The target is the flagellar protein FlgN from Helicobacter, or possibly one domain of it.

Target sequence: MVVLHSHLENALKQLKELIDLTERDIRDIKLAKHTEIFERNHQKQLAIQAFEKEKANIDVQMLSLKNQFPDKEMSELLDEKTSDFLNQMRESLFVLKEKNLIYSRMAFAVSEFYSSLIQQIIPHDTCDYKGSRHVGSHFLRVQA

Starting binder: MIEEFYVNFLAEENIEPILETFLEILKEKGYSPSEQVELLKEAIKIIKKKRREYRRLRRRFRR

Predicted starting complex, target first:
């Protein structure tokens, strides 16, 4: 249980970091601070990778518990602390999903704005600008 | 709602970073410095027009 609690705590920490980073992106995109969003991409990628690593370890620990007590339901195997961490993770994932949807709508609008601008000035250019100056389109692939 | 976002995004204080982004796109497409200047002038005109359009639409759909 101590190892499982550690992985849960670390995973929750990464989710809260991702929420904070995404809220900063939402503020910055409204102000056209594309450079700040782009530079933040590395930090977001590290947090995503760290979360995915902790999630994999949680899954290993959960499978180990199930195999050790095959006649019990998972709800019977989890202590109150584990259940609390899981509830906080579910809440944080819901918040992160909502923030990502808000950001992705704005990122799409910005991408469409630049594409439209290119199209009006250079009518025969195929402009599918995906916002290489900001992290939003990359992050969308991860948060679906 | 999208009109509100664009009115704020195209606010005067945001125009410079928008043009810097557009300039980077032009450089990636291989335009010369003189072409970049002319295309930036056109971009400024279009941005001002779009802002007026979105402000008009925002007034119609404000709730």
């Amino acid at each position: 249980m101590v190892v499982l609690h550690s992985h849960l705590e670390n995973a929750l920490k990464q989710l809260k970091e991702l929420i904070d980073l995404t809220e900063r992106d939402i503020r910055d995109i409204k102000l056209a601070k594309h450079t700040e969003i782009f530079e933040r991409n590395h930090q977001k990628q590290l947090a995503i990778q760290a979360f995915e690593k902790e999630k994999a370890n949680i899954d290993v620990q959960m499978l180990s518990l199930k195999n050790q007590f095959p006649d019990k339901e998972m709800s019977e195997l989890l202590d109150e602390k584990t259940s609390d961490f899981l509830n906080q993770m579910r809440e944080s994932l819901f918040v992160l999903k909502e923030k990502n949807l808000i950001y992705s709508r704005m990122a799409f609008a910005v991408s469409e704005f630049y594409s439209s601008l290119i199209q009006q000035i250079i009518p025969h250019d195929t402009c599918d600008y995906k916002g290489s100056r900001h992290v939003g389109s990359h992050f969308l692939r991860v948060q679906a | 709602m999208i009109e509100e976002f664009y009115v704020n995004f195209l606010a005067e204080e945001n125009i410079e970073p928008i043009l810097e982004t557009f300039l980077e796109i032009l450089k990636e497409k291989g335009y010369s410095p003189s072409e970049q200047v002319e295309l930036l002038k056109e971009a400024i005109k279009i941005i001002k027009k779009k802002r007026r359009e979105y402000r008009r639409l925002r007034r119609r759909f404000r709730r």

Every structure and binding outcome here is a computer prediction, and none has been measured in an experiment.

## Trial 1: Leu26

Which direction does predicted binding move with p.Leu26Asn? Sharply downward. Leu26, in the binder's second helix, only grazes the target's Ile122, yet with asparagine there the model cannot place the binder reliably. So faint a contact hardly explains the drop; perhaps leucine also supports the binder's own fold.

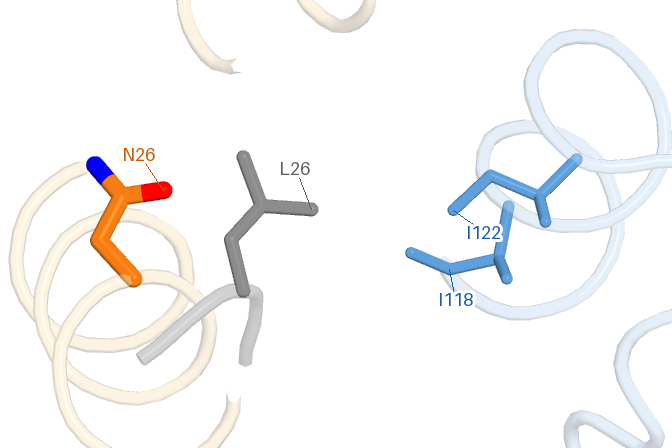
The p.Leu26Asn variant laid onto the earlier pose, with the old side chain gray, the new one orange and target residues Ile118 and Ile122 blue. Only one of the repeated predictions is pictured each time, with dashes for its possible hydrogen bonds; the text counts only contacts that most of the models share.

## Trial 2: Phe5, Ile18 and Ile25

If we make p.Phe5Tyr, p.Ile18Lys and p.Ile25Leu, do we lose predicted affinity? Yes, a great deal, and no dependable pose remains. Phe5, in the first helix, lay against the target's Lys30, Met106, Ala109 and Val110. In the second helix, Ile18 met target Ala32, Phe113 and Tyr114, while Ile25 met Tyr114, Ile118 and Tyr129. Burying lysine's charge among mostly nonpolar neighbors looks costly, but any of the three could contribute.

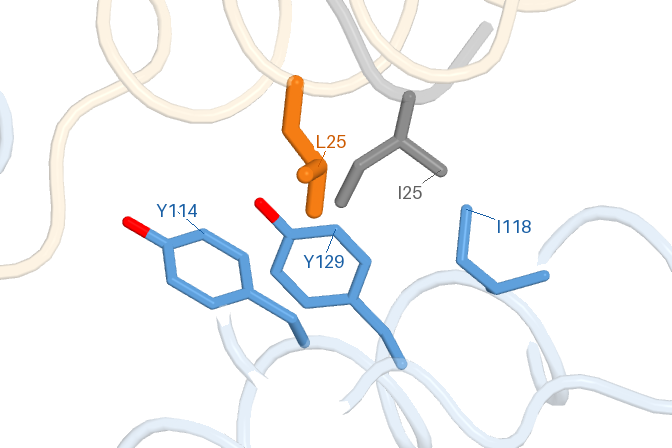
The p.Ile25Leu change laid onto the earlier pose, near target Tyr114, Ile118 and Tyr129.

## Trial 3: Glu20, Glu28 and Ile46

Would you keep a variant with p.Glu20Tyr, p.Glu28Ala and p.Ile46Val, or drop it? Drop it; predicted binding suffers badly. Position 20 makes no lasting target contact either way, and Ala28 gains one with the target's Phe139. In the third helix, Val46 retains isoleucine's partners, target Leu117, Gln120 and Ile121. The pose shifts, and the smaller valine may fit less snugly, but the contacts leave the decline unexplained.

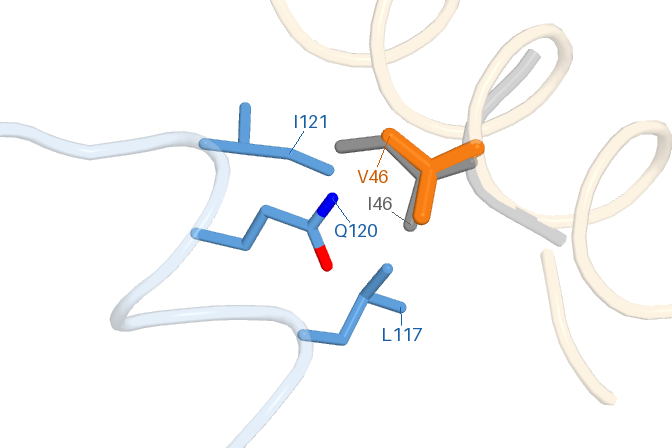
The p.Ile46Val change beside target Leu117, Gln120 and Ile121.

## Trial 4: Glu24, Leu39 and Glu42

What is the predicted effect of p.Glu24Leu, p.Leu39Ile and p.Glu42Tyr on binding? Negligible. Position 24 stays off the interface. In the third helix, Ile39 touches the target's Ile121 and Ile122 as leucine did, and Tyr42 inherits glutamate's contact with Ile121. These partners apparently accept other side chains with ample nonpolar surface. The starting binder remains the current lead.

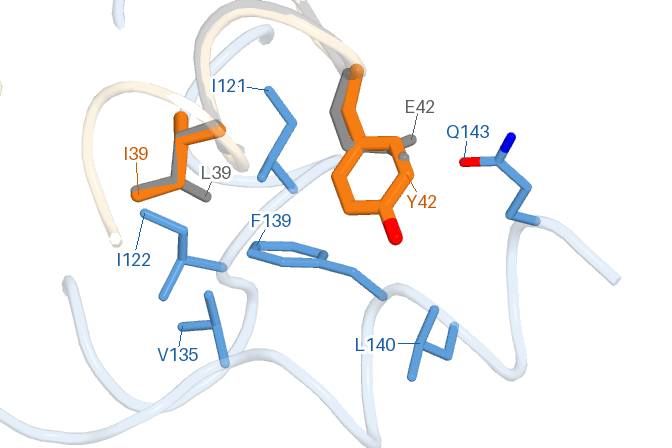
The p.Leu39Ile and p.Glu42Tyr changes near target Ile121, Ile122 and Phe139, with the old binder laid onto the new pose.

## Trial 5: Ile18 and Glu24

Where does predicted binding go with p.Ile18Leu and p.Glu24Asp? Steeply down, with no trustworthy pose. Leucine is as greasy as isoleucine but branches differently, so it may fit poorly against the target's Ala32, Phe113 and Tyr114. Glu24 had no stable target contact, though aspartate could weaken its helix. The two effects cannot be separated.

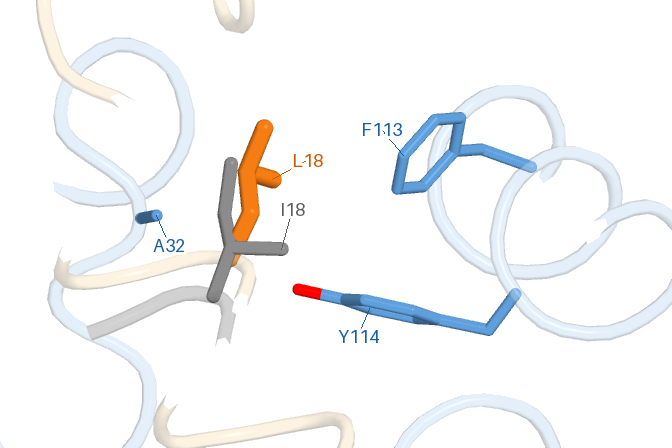
The p.Ile18Leu change beside target Ala32, Phe113 and Tyr114.

## Trial 6: Ala43, Ile46 and Lys50

Do p.Ala43Met, p.Ile46Asp and p.Lys50Tyr cost us predicted affinity? Yes, heavily, and the model finds no convincing complex. All three sit in the third helix, where Ala43 touched the target's Leu117, Ile46 covered Leu117, Gln120 and Ile121, and Lys50 rested on Phe113. Aspartate brings charge to a largely hydrophobic patch, while methionine and tyrosine may crowd it.

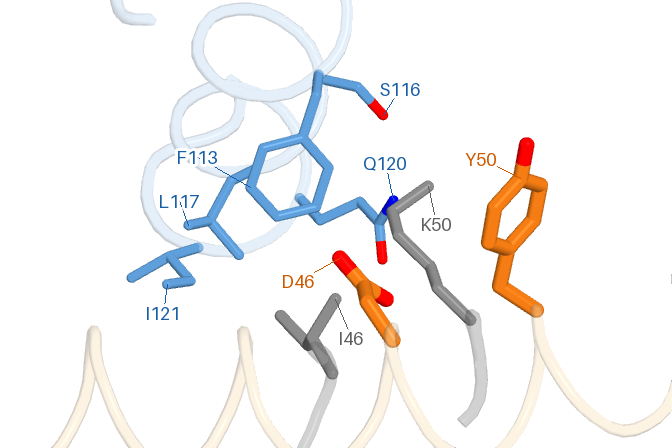
The p.Lys50Tyr and p.Ile46Asp changes laid onto the earlier pose, near target Phe113, Leu117, Gln120 and Ile121.

## Trial 7: Leu39

Is p.Leu39Lys one to keep or to drop? Keep it; predicted binding improves, and this becomes the current lead. Leucine touched the target's Ile121 and Ile122. Lysine still lies along Ile121 and adds a hydrogen bond to its backbone, while binder Leu26 and Lys29 settle against Ile122. Lysine probably suits this helix end because it combines a nonpolar stem with a hydrogen-bonding tip.

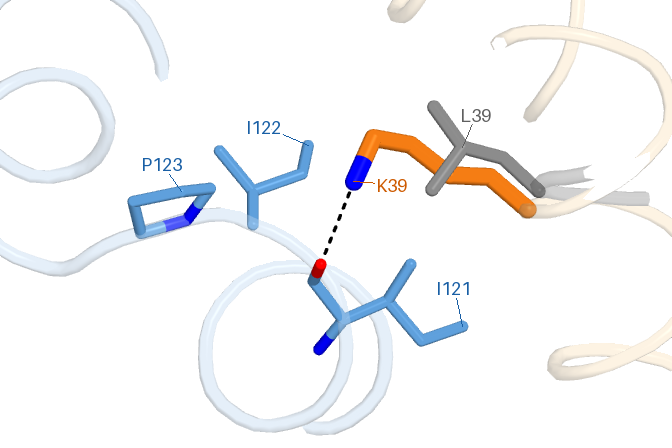
The p.Leu39Lys change beside target Ile121, Ile122 and Pro123.

## Trial 8: Tyr31 and Glu42

What verdict sums up predicted binding after p.Tyr31Asp and p.Glu42Asp? Collapse. The model no longer settles on a pose. Tyr31, in a binder loop, leaned on the target's Ile122, and Glu42 on Ile121. Short, charged aspartates offer little to either isoleucine, a plausible cause, though neither mutation is tested alone.

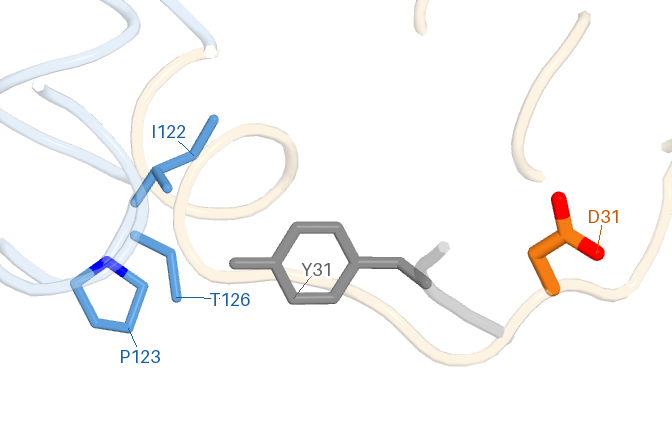
The p.Tyr31Asp change laid onto the earlier pose, near target Ile122, Pro123 and Thr126.

## Trial 9: Lys49

Which way does p.Lys49Arg push predicted binding? Neither way; it stays about flat. Lys49, in the third helix, had no persistent partner, whereas arginine forms a hydrogen bond with the target's Gln120. An exposed bond competes with water, which may be why it adds so little. The current lead keeps its lysine.

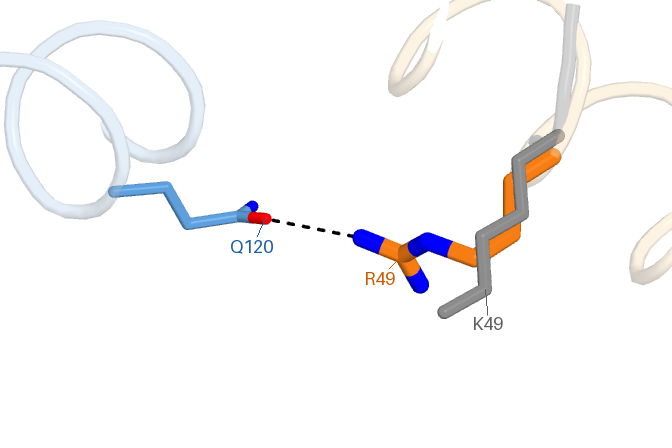
The p.Lys49Arg change beside target Gln120.

## Trial 10: Tyr6 and Glu28

With p.Tyr6Met and p.Glu28Ala, does predicted affinity fall? No, it rises, and both join the current lead. Methionine gives up tyrosine's hydrogen bond to the backbone of the target's Ala109 but stays against that residue. Ala28 loses glutamate's glancing touch on target His134. Elsewhere, binder Ile2 reaches target Arg105 and binder Phe5 leaves Ala109, so the first helix may sit more comfortably. Neither mutation can take sole credit, and p.Glu28Ala also appeared in the much poorer variant of trial 3.

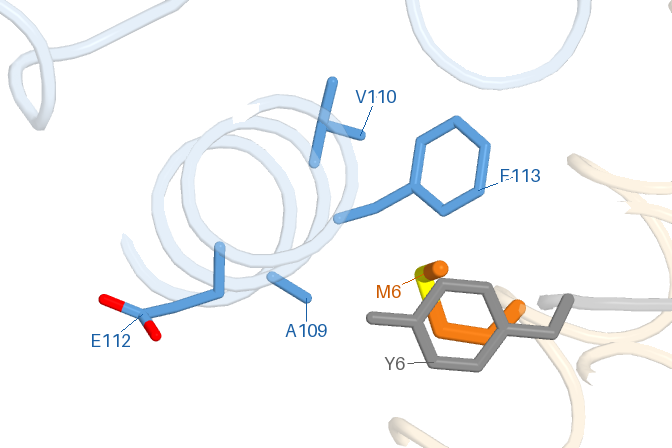
The p.Tyr6Met change near target Ala109, Val110, Glu112 and Phe113.

## Trial 11: Phe22 and Glu24

Should we keep or drop p.Phe22Glu with p.Glu24Lys? Drop them; predicted binding is far weaker. Phe22, in the second helix, spanned the target's Leu117, Ile118 and Ile121. Glutamate reaches only Ile121, and binder Ile18 loses target Phe113. Position 24 still has no steady partner, so trading a hydrophobic ring for a charge at 22 is the likelier cause.

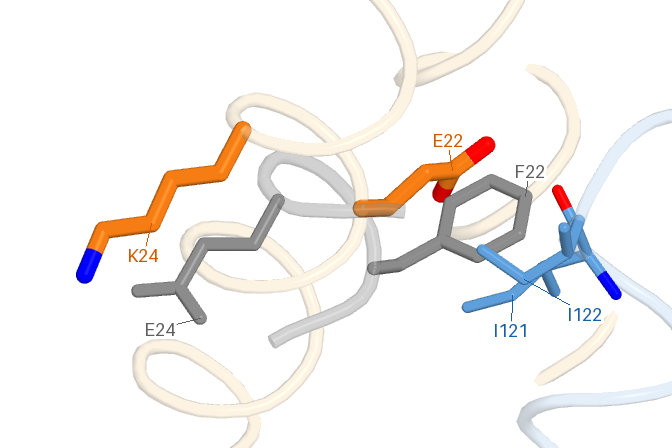
The p.Phe22Glu and p.Glu24Lys changes with target Ile121 and Ile122, the old binder laid onto the new pose.

## Trial 12: Met1, Pro17 and Thr21

What do p.Met1Ser, p.Pro17Asn and p.Thr21Ala bring to predicted binding? Improvement. All three enter the current lead. Position 1 remains clear of the target. Early in the second helix, Asn17 keeps proline's contact with the target's Ala32 and adds a hydrogen bond to the backbone of Leu31, something proline cannot donate. Ala21 holds on to target Tyr114 but loses His34. The new bond is an appealing explanation, although this trial does not isolate it.

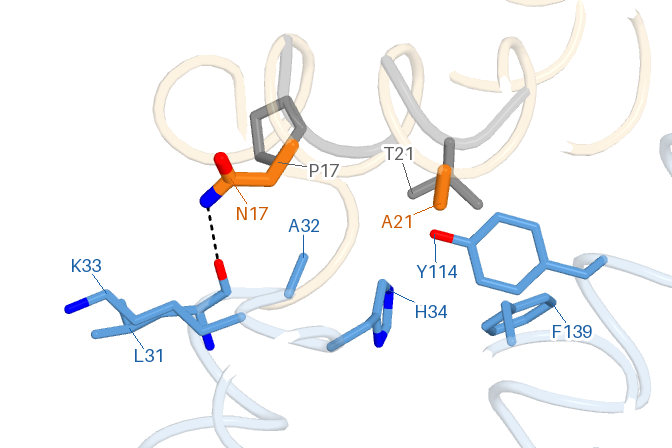
The p.Thr21Ala and p.Pro17Asn changes near target Leu31, Ala32, His34 and Tyr114.

## Trial 13: Phe5 and Phe9

Which direction does predicted binding take with p.Phe5Asn and p.Phe9Leu? Downward. Asn5 retains the target's Lys30 and Met106 but loses Ile29 and Val110. Phe9 reached target Ala32, His34, Val110, Phe113 and Tyr114; leucine keeps only Ala32 of these, turning toward Lys30, Leu31 and Met106. Binder Asn14 also loses its hydrogen bond to the backbone of target Lys30. The smaller side chains seem unable to seat the first helix as the rings did.

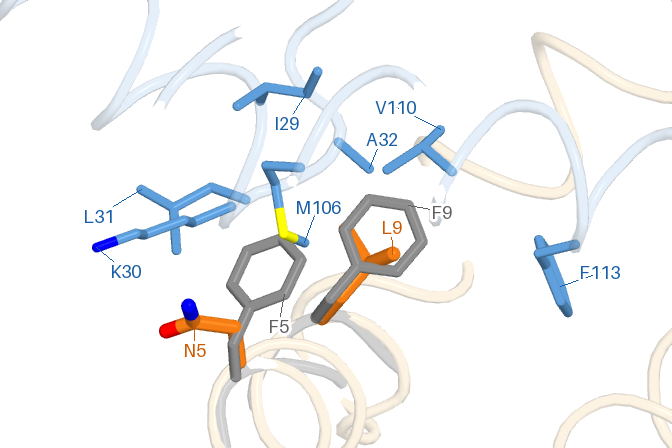
The p.Phe9Leu and p.Phe5Asn changes near target Ile29, Lys30, Ala32, Met106, Val110 and Phe113.

## Trial 14: Asn14 and Lys39

If we introduce p.Asn14Gly and p.Lys39Glu, is predicted affinity lost? Yes, it falls sharply. Asn14, early in the second helix, bonded to the backbone of the target's Lys30 and nestled against Leu31 and Ala32, which glycine merely brushes. Glu39 still touches target Ile121 but lacks lysine's backbone hydrogen bond, and binder Tyr31 loses target Ile122. Polar anchors disappear at both ends of the interface, and either loss may matter.

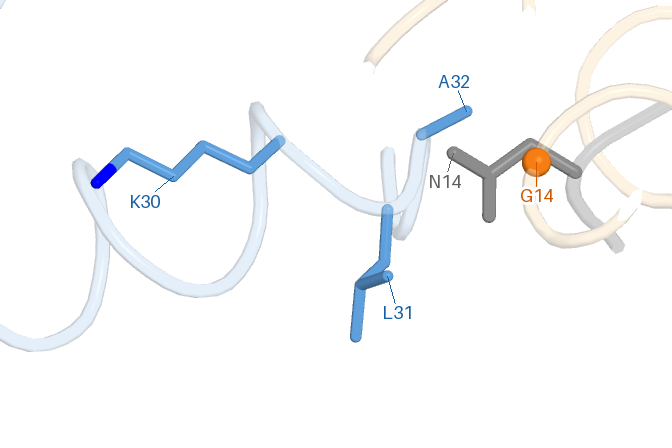
The p.Asn14Gly change beside target Lys30, Leu31 and Ala32.

## Trial 15: Glu35 and Ala43

Would you hold on to p.Glu35Ala and p.Ala43Ser, or let them go? Let them go; predicted binding suffers greatly and the pose becomes uncertain. Glu35 had no regular target contact, and Ala43 only skimmed the target's Leu117 and Ile121. Such sparse contacts do not explain the result, though the binder's third helix, which carries both, may be unsettled.

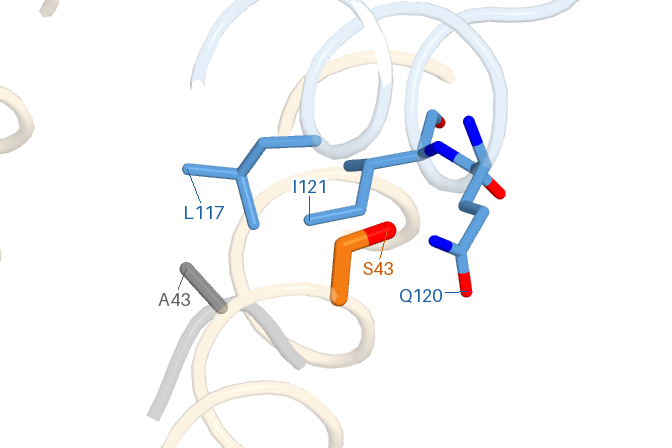
The p.Ala43Ser change laid onto the earlier pose, near target Leu117, Gln120 and Ile121.

## Trial 16: Phe5

What verdict describes the predicted effect of p.Phe5Arg on binding? Decline. Phenylalanine touched the target's Ile29, Lys30, Met106 and Val110, and arginine keeps only Met106. Binder Ile2 and Asn14 lose contacts too, and a salt bridge gained between binder Lys29 and target Asp125 does not make up for it. This site appears to prefer a nonpolar ring, consistent with the asparagine and tyrosine variants.

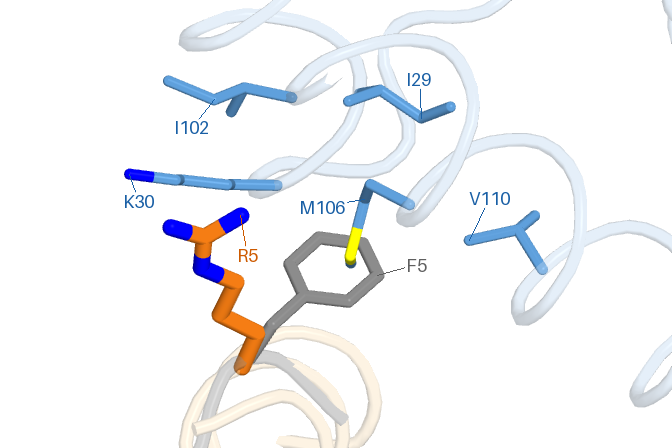
The p.Phe5Arg change near target Ile29, Lys30, Met106 and Val110.

## What FlgN wants from a binder

The best design comes from trial 12 and carries p.Met1Ser, p.Tyr6Met, p.Pro17Asn, p.Thr21Ala, p.Glu28Ala and p.Leu39Lys. Its modelled interface is confident, and its predicted binding is far better than the starting binder's.

Final binder: SIEEFMVNFLAEENIENILEAFLEILKAKGYSPSEQVEKLKEAIKIIKKKRREYRRLRRRFRR

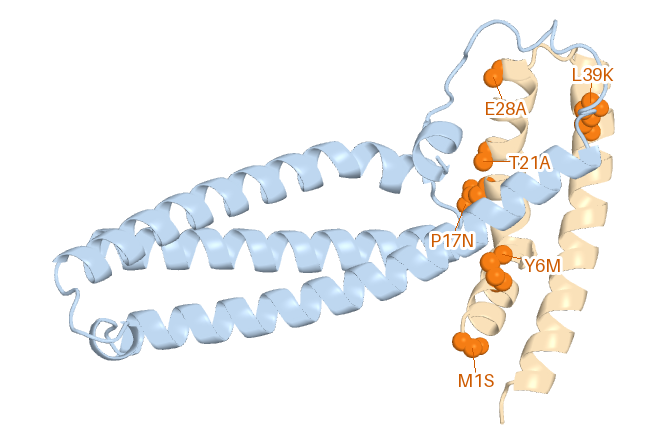
The final complex, with the target pale blue, the binder pale orange and side chains that differ from the start as orange spheres.

The predictions favor broad hydrophobic coverage of the target helix running from Met106 to Ile121. That means phenylalanines at binder positions 5, 9 and 22, facing target Met106 and Val110, Phe113 and Tyr114, and Leu117 and Ile118 respectively. Binder Ile18 and Ile46 fill in around them, while Leu26 and Tyr31 cover target Ile122.

At the edges, the model favors side chains that donate hydrogen bonds to the target's backbone: binder Asn14 to Lys30, Asn17 to Leu31 and Lys39 to Ile121. Not every hydrogen bond pays, since adding one through Arg49 changes little and the one from Tyr6 is dispensable.

The predictions argue against polar or charged replacements at binder positions 5, 18, 22, 26, 31 and 46, although only 5 and 26 are tested alone. Variants with conservative swaps at 18, 43 or 46 also fare badly, always alongside other mutations, so preserving side-chain shape there is the safer choice.